# Editing a nanobody against a bacterial CULT domain

The target is a bacterial CULT domain-containing protein, possibly just one domain of it, and the binder is a 120-residue nanobody.

Target sequence: MELALPHWHFFDKYTDKKRESLTDAQVGERVEKERRLFCAICRNLITTQDDRINIQGGQEHTFMNPDGYQFHIGCFRDTRGCAHVGQEVSAWSWFRGFTWRITLCGSCETHLGWLFRAPNECFHGLILNRLTSLH

Starting nanobody: QVKLQQSGGGLVQPGGSLRLSCAASESVPNILGMGWYRQAPGNQRELVATIYDSDNTNYADSVKGRFTISRDNAKNTVYLQMNNLEPGDTAVYYCNLLELLPSGRVYRYWGQGTQVTVSS

Predicted starting complex, target first:
């Protein structure tokens, strides 16, 4: 059973309206913690907003698989706490010139997206409604 | 229709060993991985170990060095050797199989569960 909710707009933004009583290091640590993205099911750390990248004209894309399922993905340069599994497959790749492998959450094995690879380049396409900024 | 049949389990003293097995009732095309999860009363189901189609493994930190997962692809069977068992290992253990469909979707199959009890 899959949850299919639109979600690209749901990134927590750090807004600091308080008077600063924190050291620069404490403020930096707080901002970095608030930019993290987690598996929506088990809250395992997966990536960060700083890892977002543009691929083929955009950071977010909406694609349909051969079964007619629609995926809204974000492109990221790096992931953590994931298992990238399966053989590299070129069939039905949404990104011309890239193969894909399945990316699972390393803690609960929820399907989070794909690792896309080309000869000199790789990136992660993550299903955005399976990520959350809430820890 | 694929079924996962589990065997093994039971009552063992701390420091003891058990071996679990899980067999798929029929050949499953394009298996991404097979493994075990466990659930103790009052807790969420958690990953214990998985072995993937490329033979790499994923273990929970709490079982590393004590548990070993292996498989026999010809039999569509996975094994979990559990050594140096602790009371914290007491749980129902569920076999899990991940299938990659031609569409790129991932399906999960679960076994019926088997109780492991570690008690002195």
């Amino acid at each position: 059973m899959e949850l299919a909710l639109p979600h690209w707009h749901f990134f927590d933004k750090y807004t600091d309206k308080k008077r600063e009583s924190l050291t620069d290091a404490q403020v930096g640590e707080r901002v970095e913690k608030e930019r993290r993205l987690f598996c929506a099911i088990c809250r395992n750390l997966i990536t960060t907003q700083d890892d977002r990248i543009n691929i083929q004209g955009g950071q977010e894309h909406t694609f349909m698989n051969p079964d007619g399922y629609q995926f809204h993905i974000g492109c990221f340069r790096d992931t953590r706490g994931c298992a990238h599994v399966g053989q590299e497959v070129s069939a039905w790749s949404w990104f011309r010139g890239f193969t894909w492998r399945i990316t699972l959450c390393g803690s609960c094995e929820t399907h989070l997206g794909w690792l896309f690879r080309a000869p000199n380049e790789c990136f992660h396409g993550l299903i955005l409604n399976r990520l959350t900024s809430l820890h | 229709q694929v079924k996962l049949q589990q065997s093994g389990g039971g009552l063992v003293q701390p420091g003891g060993s058990l071996r679990l097995s899980c067999a798929a009732s029929e050949s499953v095309p394009n298996i991404l991985g097979m493994g075990w999860y466990r659930q103790a009363p009052g807790n969420q189901r958690e990953l214990v170990a998985t072995i993937y189609d490329s033979d790499n493994t994923n273990y929970a930190d709490s079982v590393k060095g004590r548990f070993t997962i292996s498989r026999d692809n010809a039999k569509n069977t996975v094994y979990l050797q559990m050594n140096n068992l602790e009371p914290g290992d007491t749980a129902v253990y569920y076999c899990n199989l991940l299938e990659l469909l031609p569409s790129g979707r991932v399906y999960r199959y679960w076994g019926q569960g088997t109780q492991v009890t570690v008690s002195s």

Residues are numbered sequentially along each chain, without an antibody numbering scheme. All structures are computed, and each effect comes from comparing predicted interfaces rather than from measurement.

The starting design gathers around the target's loop residue E109. Binder Y37, T50, Y52 and R108 hydrogen-bond to it, while L47 and L98 lie against it. Nearby, binder L32, Y52, L100 and V106 cover a nonpolar strand surface that includes target V85, W100 and I102. In CDR3, S103 and R105 hydrogen-bond to target D67 and Y69, respectively. This design is the current lead as we begin.

## 1. Y52→W and R108→H

This variant is predicted to bind far more weakly. In CDR2, tryptophan still covers target V85 but loses the tyrosine's hydrogen bond to E109. In CDR3, the shorter histidine only grazes E109, where arginine bonded to the backbone of target C108 and E109. Either loss could be responsible.

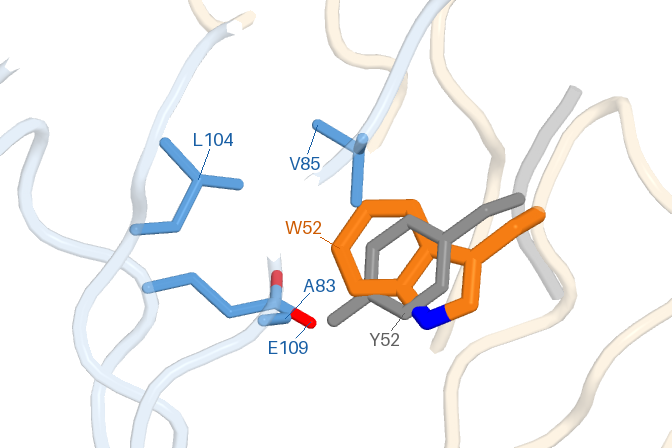
Y52→W beside target A83, V85, L104 and E109, with the old side chain gray, the new one orange and target residues blue. Here and below, any dashes link polar atoms that lie close in one sampled model; the description keeps to bonds found in a majority of the models.

## 2. L32→E and N58→S

Predicted affinity falls sharply. In CDR1, glutamate keeps contact with target V85 and bonds to the G86 backbone, but leaves I102. Serine in CDR2 drops the asparagine's bond to the target G106 backbone. A charge beside nonpolar surface is plausibly costly, and a new salt bridge from binder R108 to target E109 does not rescue the variant.

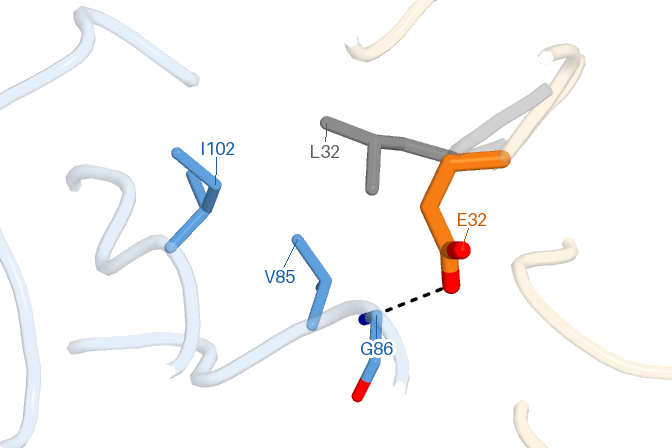
L32→E with target V85, G86 and I102.

## 3. L32→F and T50→D

The modelled interaction gets much weaker, and the binder cannot be placed reliably. Phenylalanine may be too bulky for the leucine's spot on target V85 and I102, while aspartate would put a negative charge beside target E109, the threonine's partner. Neither idea can be checked from contacts.

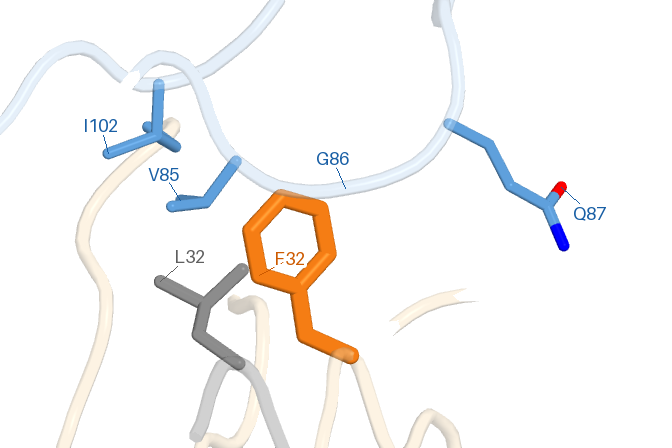
L32→F with target V85, G86, Q87 and I102.

## 4. L98→N and S103→A

These CDR3 edits are predicted to destabilize the complex severely, leaving its arrangement uncertain. Asparagine replaces a nonpolar neighbour of target E109, and alanine lacks the hydroxyl that serine offers target D67. Their separate effects are unknown.

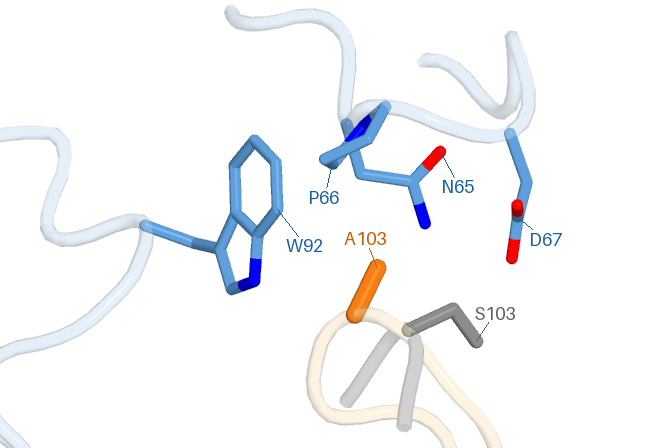
S103→A with target N65, P66, D67 and W92.

## 5. L32→S and Y52→F

The pair comes out far behind in the prediction, with no dependable binding geometry. Serine offers little to cover target V85 and I102, and phenylalanine keeps the ring but lacks the hydroxyl for bonding to target E109. Both losses could matter.

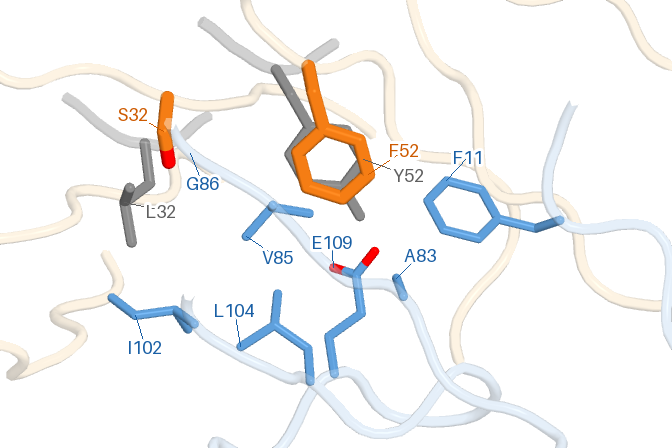
Y52→F and L32→S with target A83, V85, I102, L104 and E109 among the residues drawn.

## 6. N30→G and R105→S

Predicted affinity rises, and this variant becomes the current lead. Position 30 in CDR1 has no lasting contact with the target before or after. At 105, arginine's interactions with target Y69 give way to serine hydrogen bonds with target N65 and D67. A small polar residue may let CDR3 settle closer to that loop, though G30 could contribute indirectly.

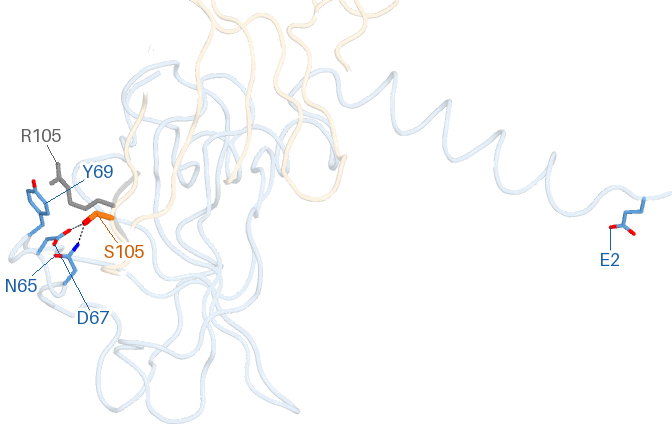
R105→S with target E2, N65, D67 and Y69.

## 7. S103→I and R108→N

Against the new lead, the modelled interaction weakens greatly. Isoleucine touches target N65, P66 and D67 but gives up the hydrogen bond to D67, and binder S105 loses its bonds to N65 and D67 too. Asparagine at 108 no longer reaches the target E109 backbone. Bulk at 103 may be disturbing the polar network, but both sites lose bonds.

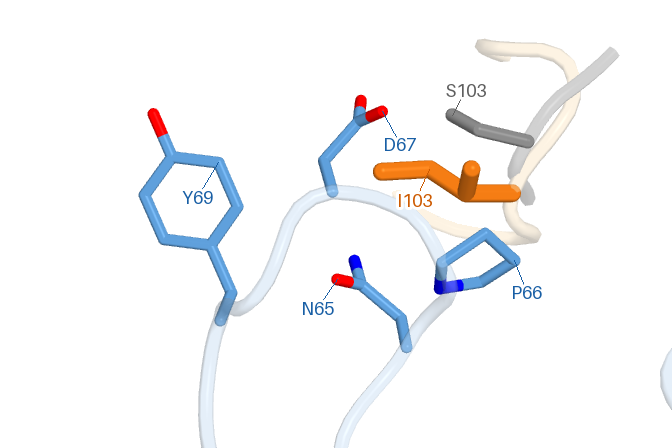
S103→I with target N65, P66, D67 and Y69.

## 8. Y52→W and D53→E

Predicted affinity is essentially unchanged, and the lead stays. Tryptophan lies against target V85, L104 and E109 without the tyrosine's hydrogen bond. Binder Y37 also loses its bond to E109, but N58 gains one, perhaps compensating. D53 only brushed target G86 and Q87, and glutamate makes no lasting contact. Tolerance of W52 here casts suspicion on R108→H in variant 1, although the backgrounds differ.

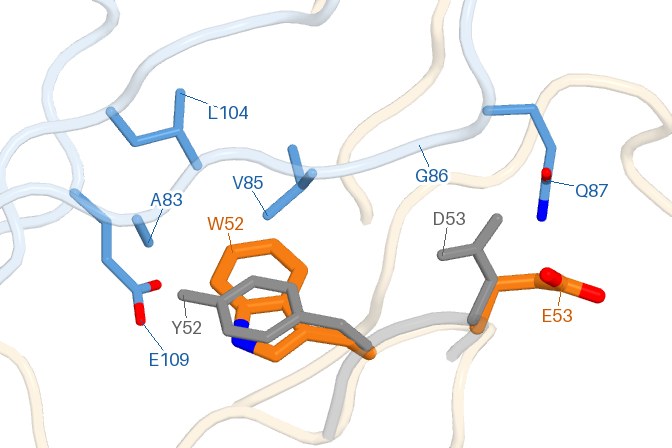
Y52→W and D53→E with target A83, V85, G86, Q87, L104 and E109.

## 9. T57→L and S103→G

The modelled interaction gets stronger, and both edits pass into the current lead. Neither residue at CDR2 position 57 engages the target steadily. Serine 103 touched target P66 and bonded to D67; glycine instead bonds through its backbone to N65 and D67. Binder L101 now meets target D67, Y52 meets L104, and L98 meets E109. Glycine probably permits a closer fit of CDR3, though a contribution from L57 cannot be excluded.

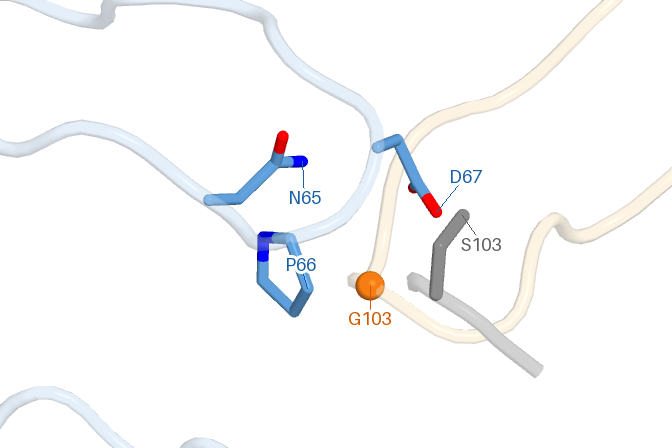
S103→G with target N65, P66 and D67.

## 10. G103→S and S105→R

Restoring these starting residues is predicted to destabilize the complex. Serine 103 rests against target Y69 without glycine's backbone bonds, and arginine 105 loses hold of target N65, D67 and Y69. Binder G104 also gives up backbone bonds to target D67 and W114. Since G30 and L57 remain, this supports the small CDR3 residues, taken together, as a source of the gains.

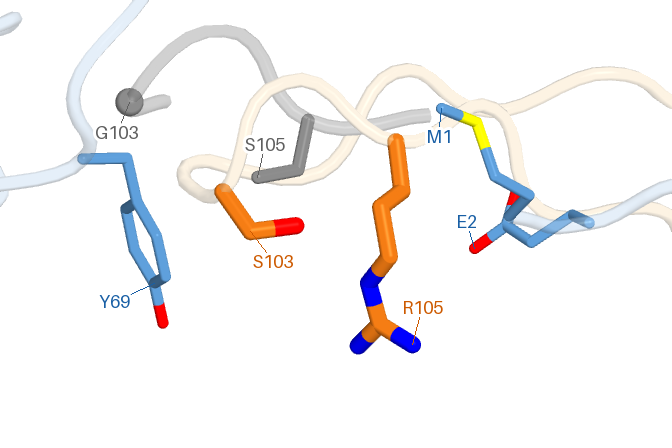
S105→R and G103→S with target M1, E2 and Y69, the old binder laid onto the new pose.

## 11. T50→I and S105→A

Predicted affinity drops steeply. Both edits remove a hydroxyl. Isoleucine still touches target E109 without bonding to it, and alanine keeps target Y69 but loses N65 and D67. Binder N58 also lets go of the target G106 backbone. Nonpolar contact seems a poor substitute for hydrogen bonds at one or both sites.

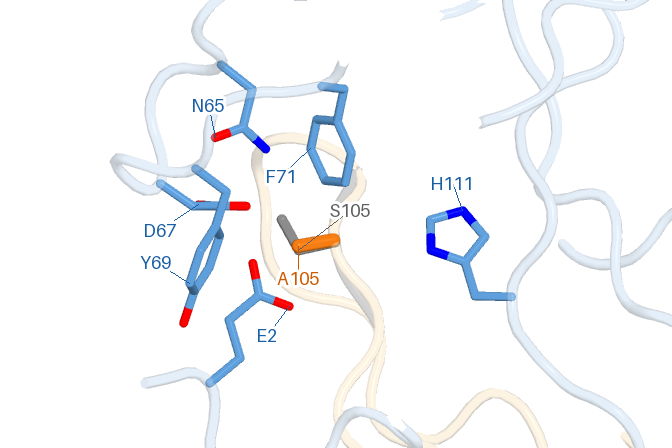
S105→A with target E2, N65, D67, Y69, F71 and H111.

## 12. T50→H and S105→Y

This variant falls far behind in the prediction and has no trustworthy placement. Rings replace the small residues that bond to target E109 and to N65 and D67. Both can form hydrogen bonds, so crowding is a reasonable guess, but there are no reliable contacts to test it.

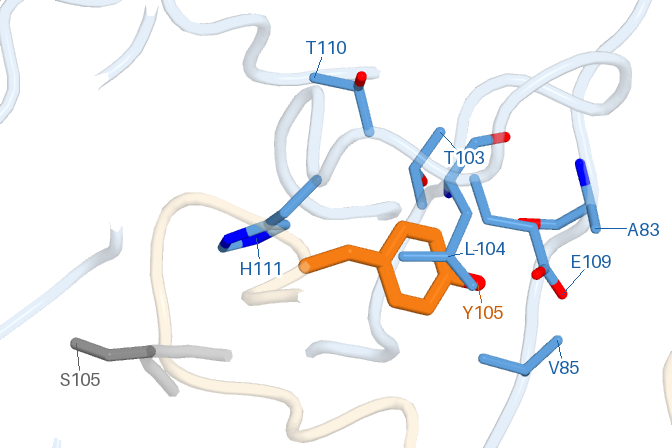
S105→Y laid onto the earlier design's pose, with target A83, V85, T103, L104, E109, T110 and H111.

## 13. S105→G and R108→N

The binder is predicted to hold the target more weakly. Glycine abandons target N65, D67 and Y69 and only skims I102 and H111. Asparagine loses the arginine's bonds to the target C108 and E109 backbone. Smallness alone may not suffice at 105, though the edit at 108 clouds that reading.

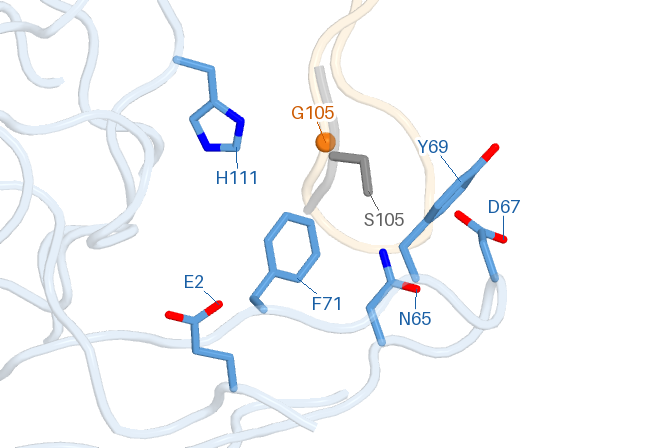
S105→G with target E2, N65, D67, Y69, F71 and H111.

## 14. P102→F and G104→W

These CDR3 edits make the modelled interaction much weaker. Position 102 has only glancing contacts either way. Tryptophan lies against target N65, Y69 and F71, but glycine's backbone bonds to target D67 and W114 disappear, as does the bond from binder G103 to N65. The added bulk, or the loss of proline's rigidity, probably reshapes the turn.

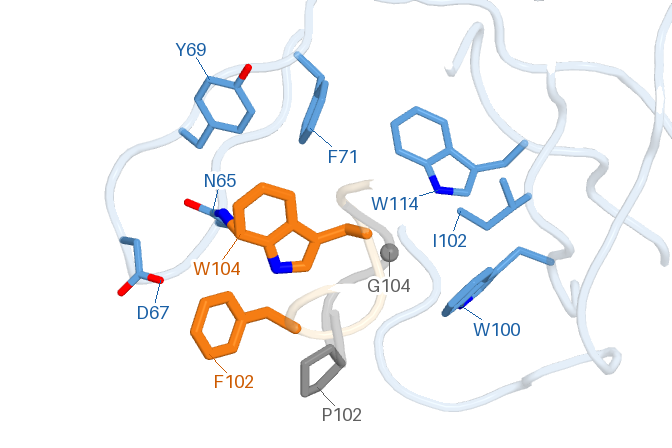
G104→W and P102→F with target N65, D67, Y69, F71, W100, I102 and W114.

## 15. Y52→I and G104→L

The complex is predicted to be far less stable, and its geometry is unresolved. Isoleucine removes the ring over target V85 and L104 along with the bond to E109. Leucine adds bulk where glycine's backbone met target D67 and W114. Either could upset the fit.

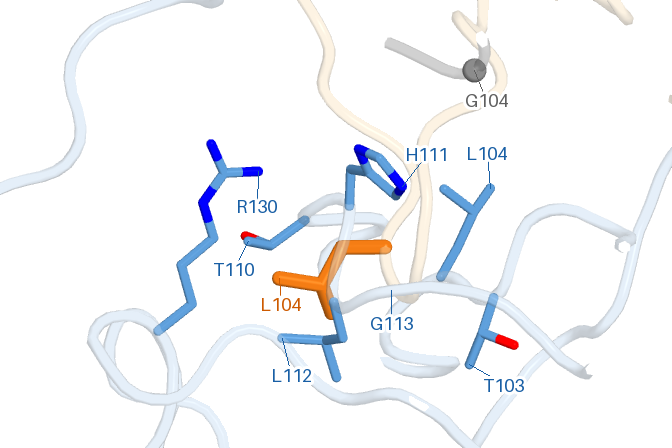
G104→L laid onto the earlier design's pose, with target T103, L104, T110, H111, L112, G113 and R130.

## What the predictions favor

The best design is variant 9, carrying N30→G, T57→L, S103→G and R105→S. Its interface is modelled with confidence, and it is predicted to bind far more tightly than the start.

Final nanobody: QVKLQQSGGGLVQPGGSLRLSCAASESVPGILGMGWYRQAPGNQRELVATIYDSDNLNYADSVKGRFTISRDNAKNTVYLQMNNLEPGDTAVYYCNLLELLPGGSVYRYWGQGTQVTVSS

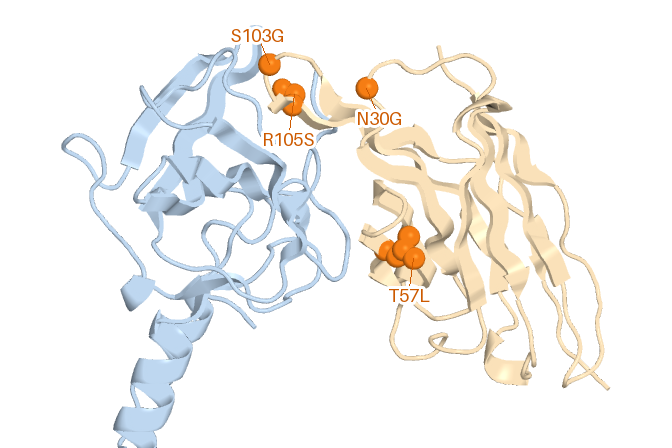
The final complex, with the target pale blue, the binder pale orange and side chains that differ from the start as orange spheres.

Because the edits came in pairs, preferences at single positions remain inferences. Around target E109, the predictions favor hydrogen-bond donors at binder Y37 and T50, leucines alongside at 47 and 98, and a long arginine at 108 reaching the target backbone. Binder N58 adds a bond to the backbone of target G106.

Over target V85, W100, I102 and L104, they favor nonpolar cover from binder L32, L100 and V106, plus an aromatic at 52. Tyrosine there also bonds to E109, though tryptophan is tolerated in one pairing.

At target N65 and D67, they favor a compact CDR3 turn: glycines at 103 and 104 bonding through their backbones, and serine at 105, with binder Y107 engaging target Y69. The changes to avoid are bulk in that turn, loss of the hydroxyl at 50 or 105, a shorter side chain at 108, and a polar or oversized residue at 32.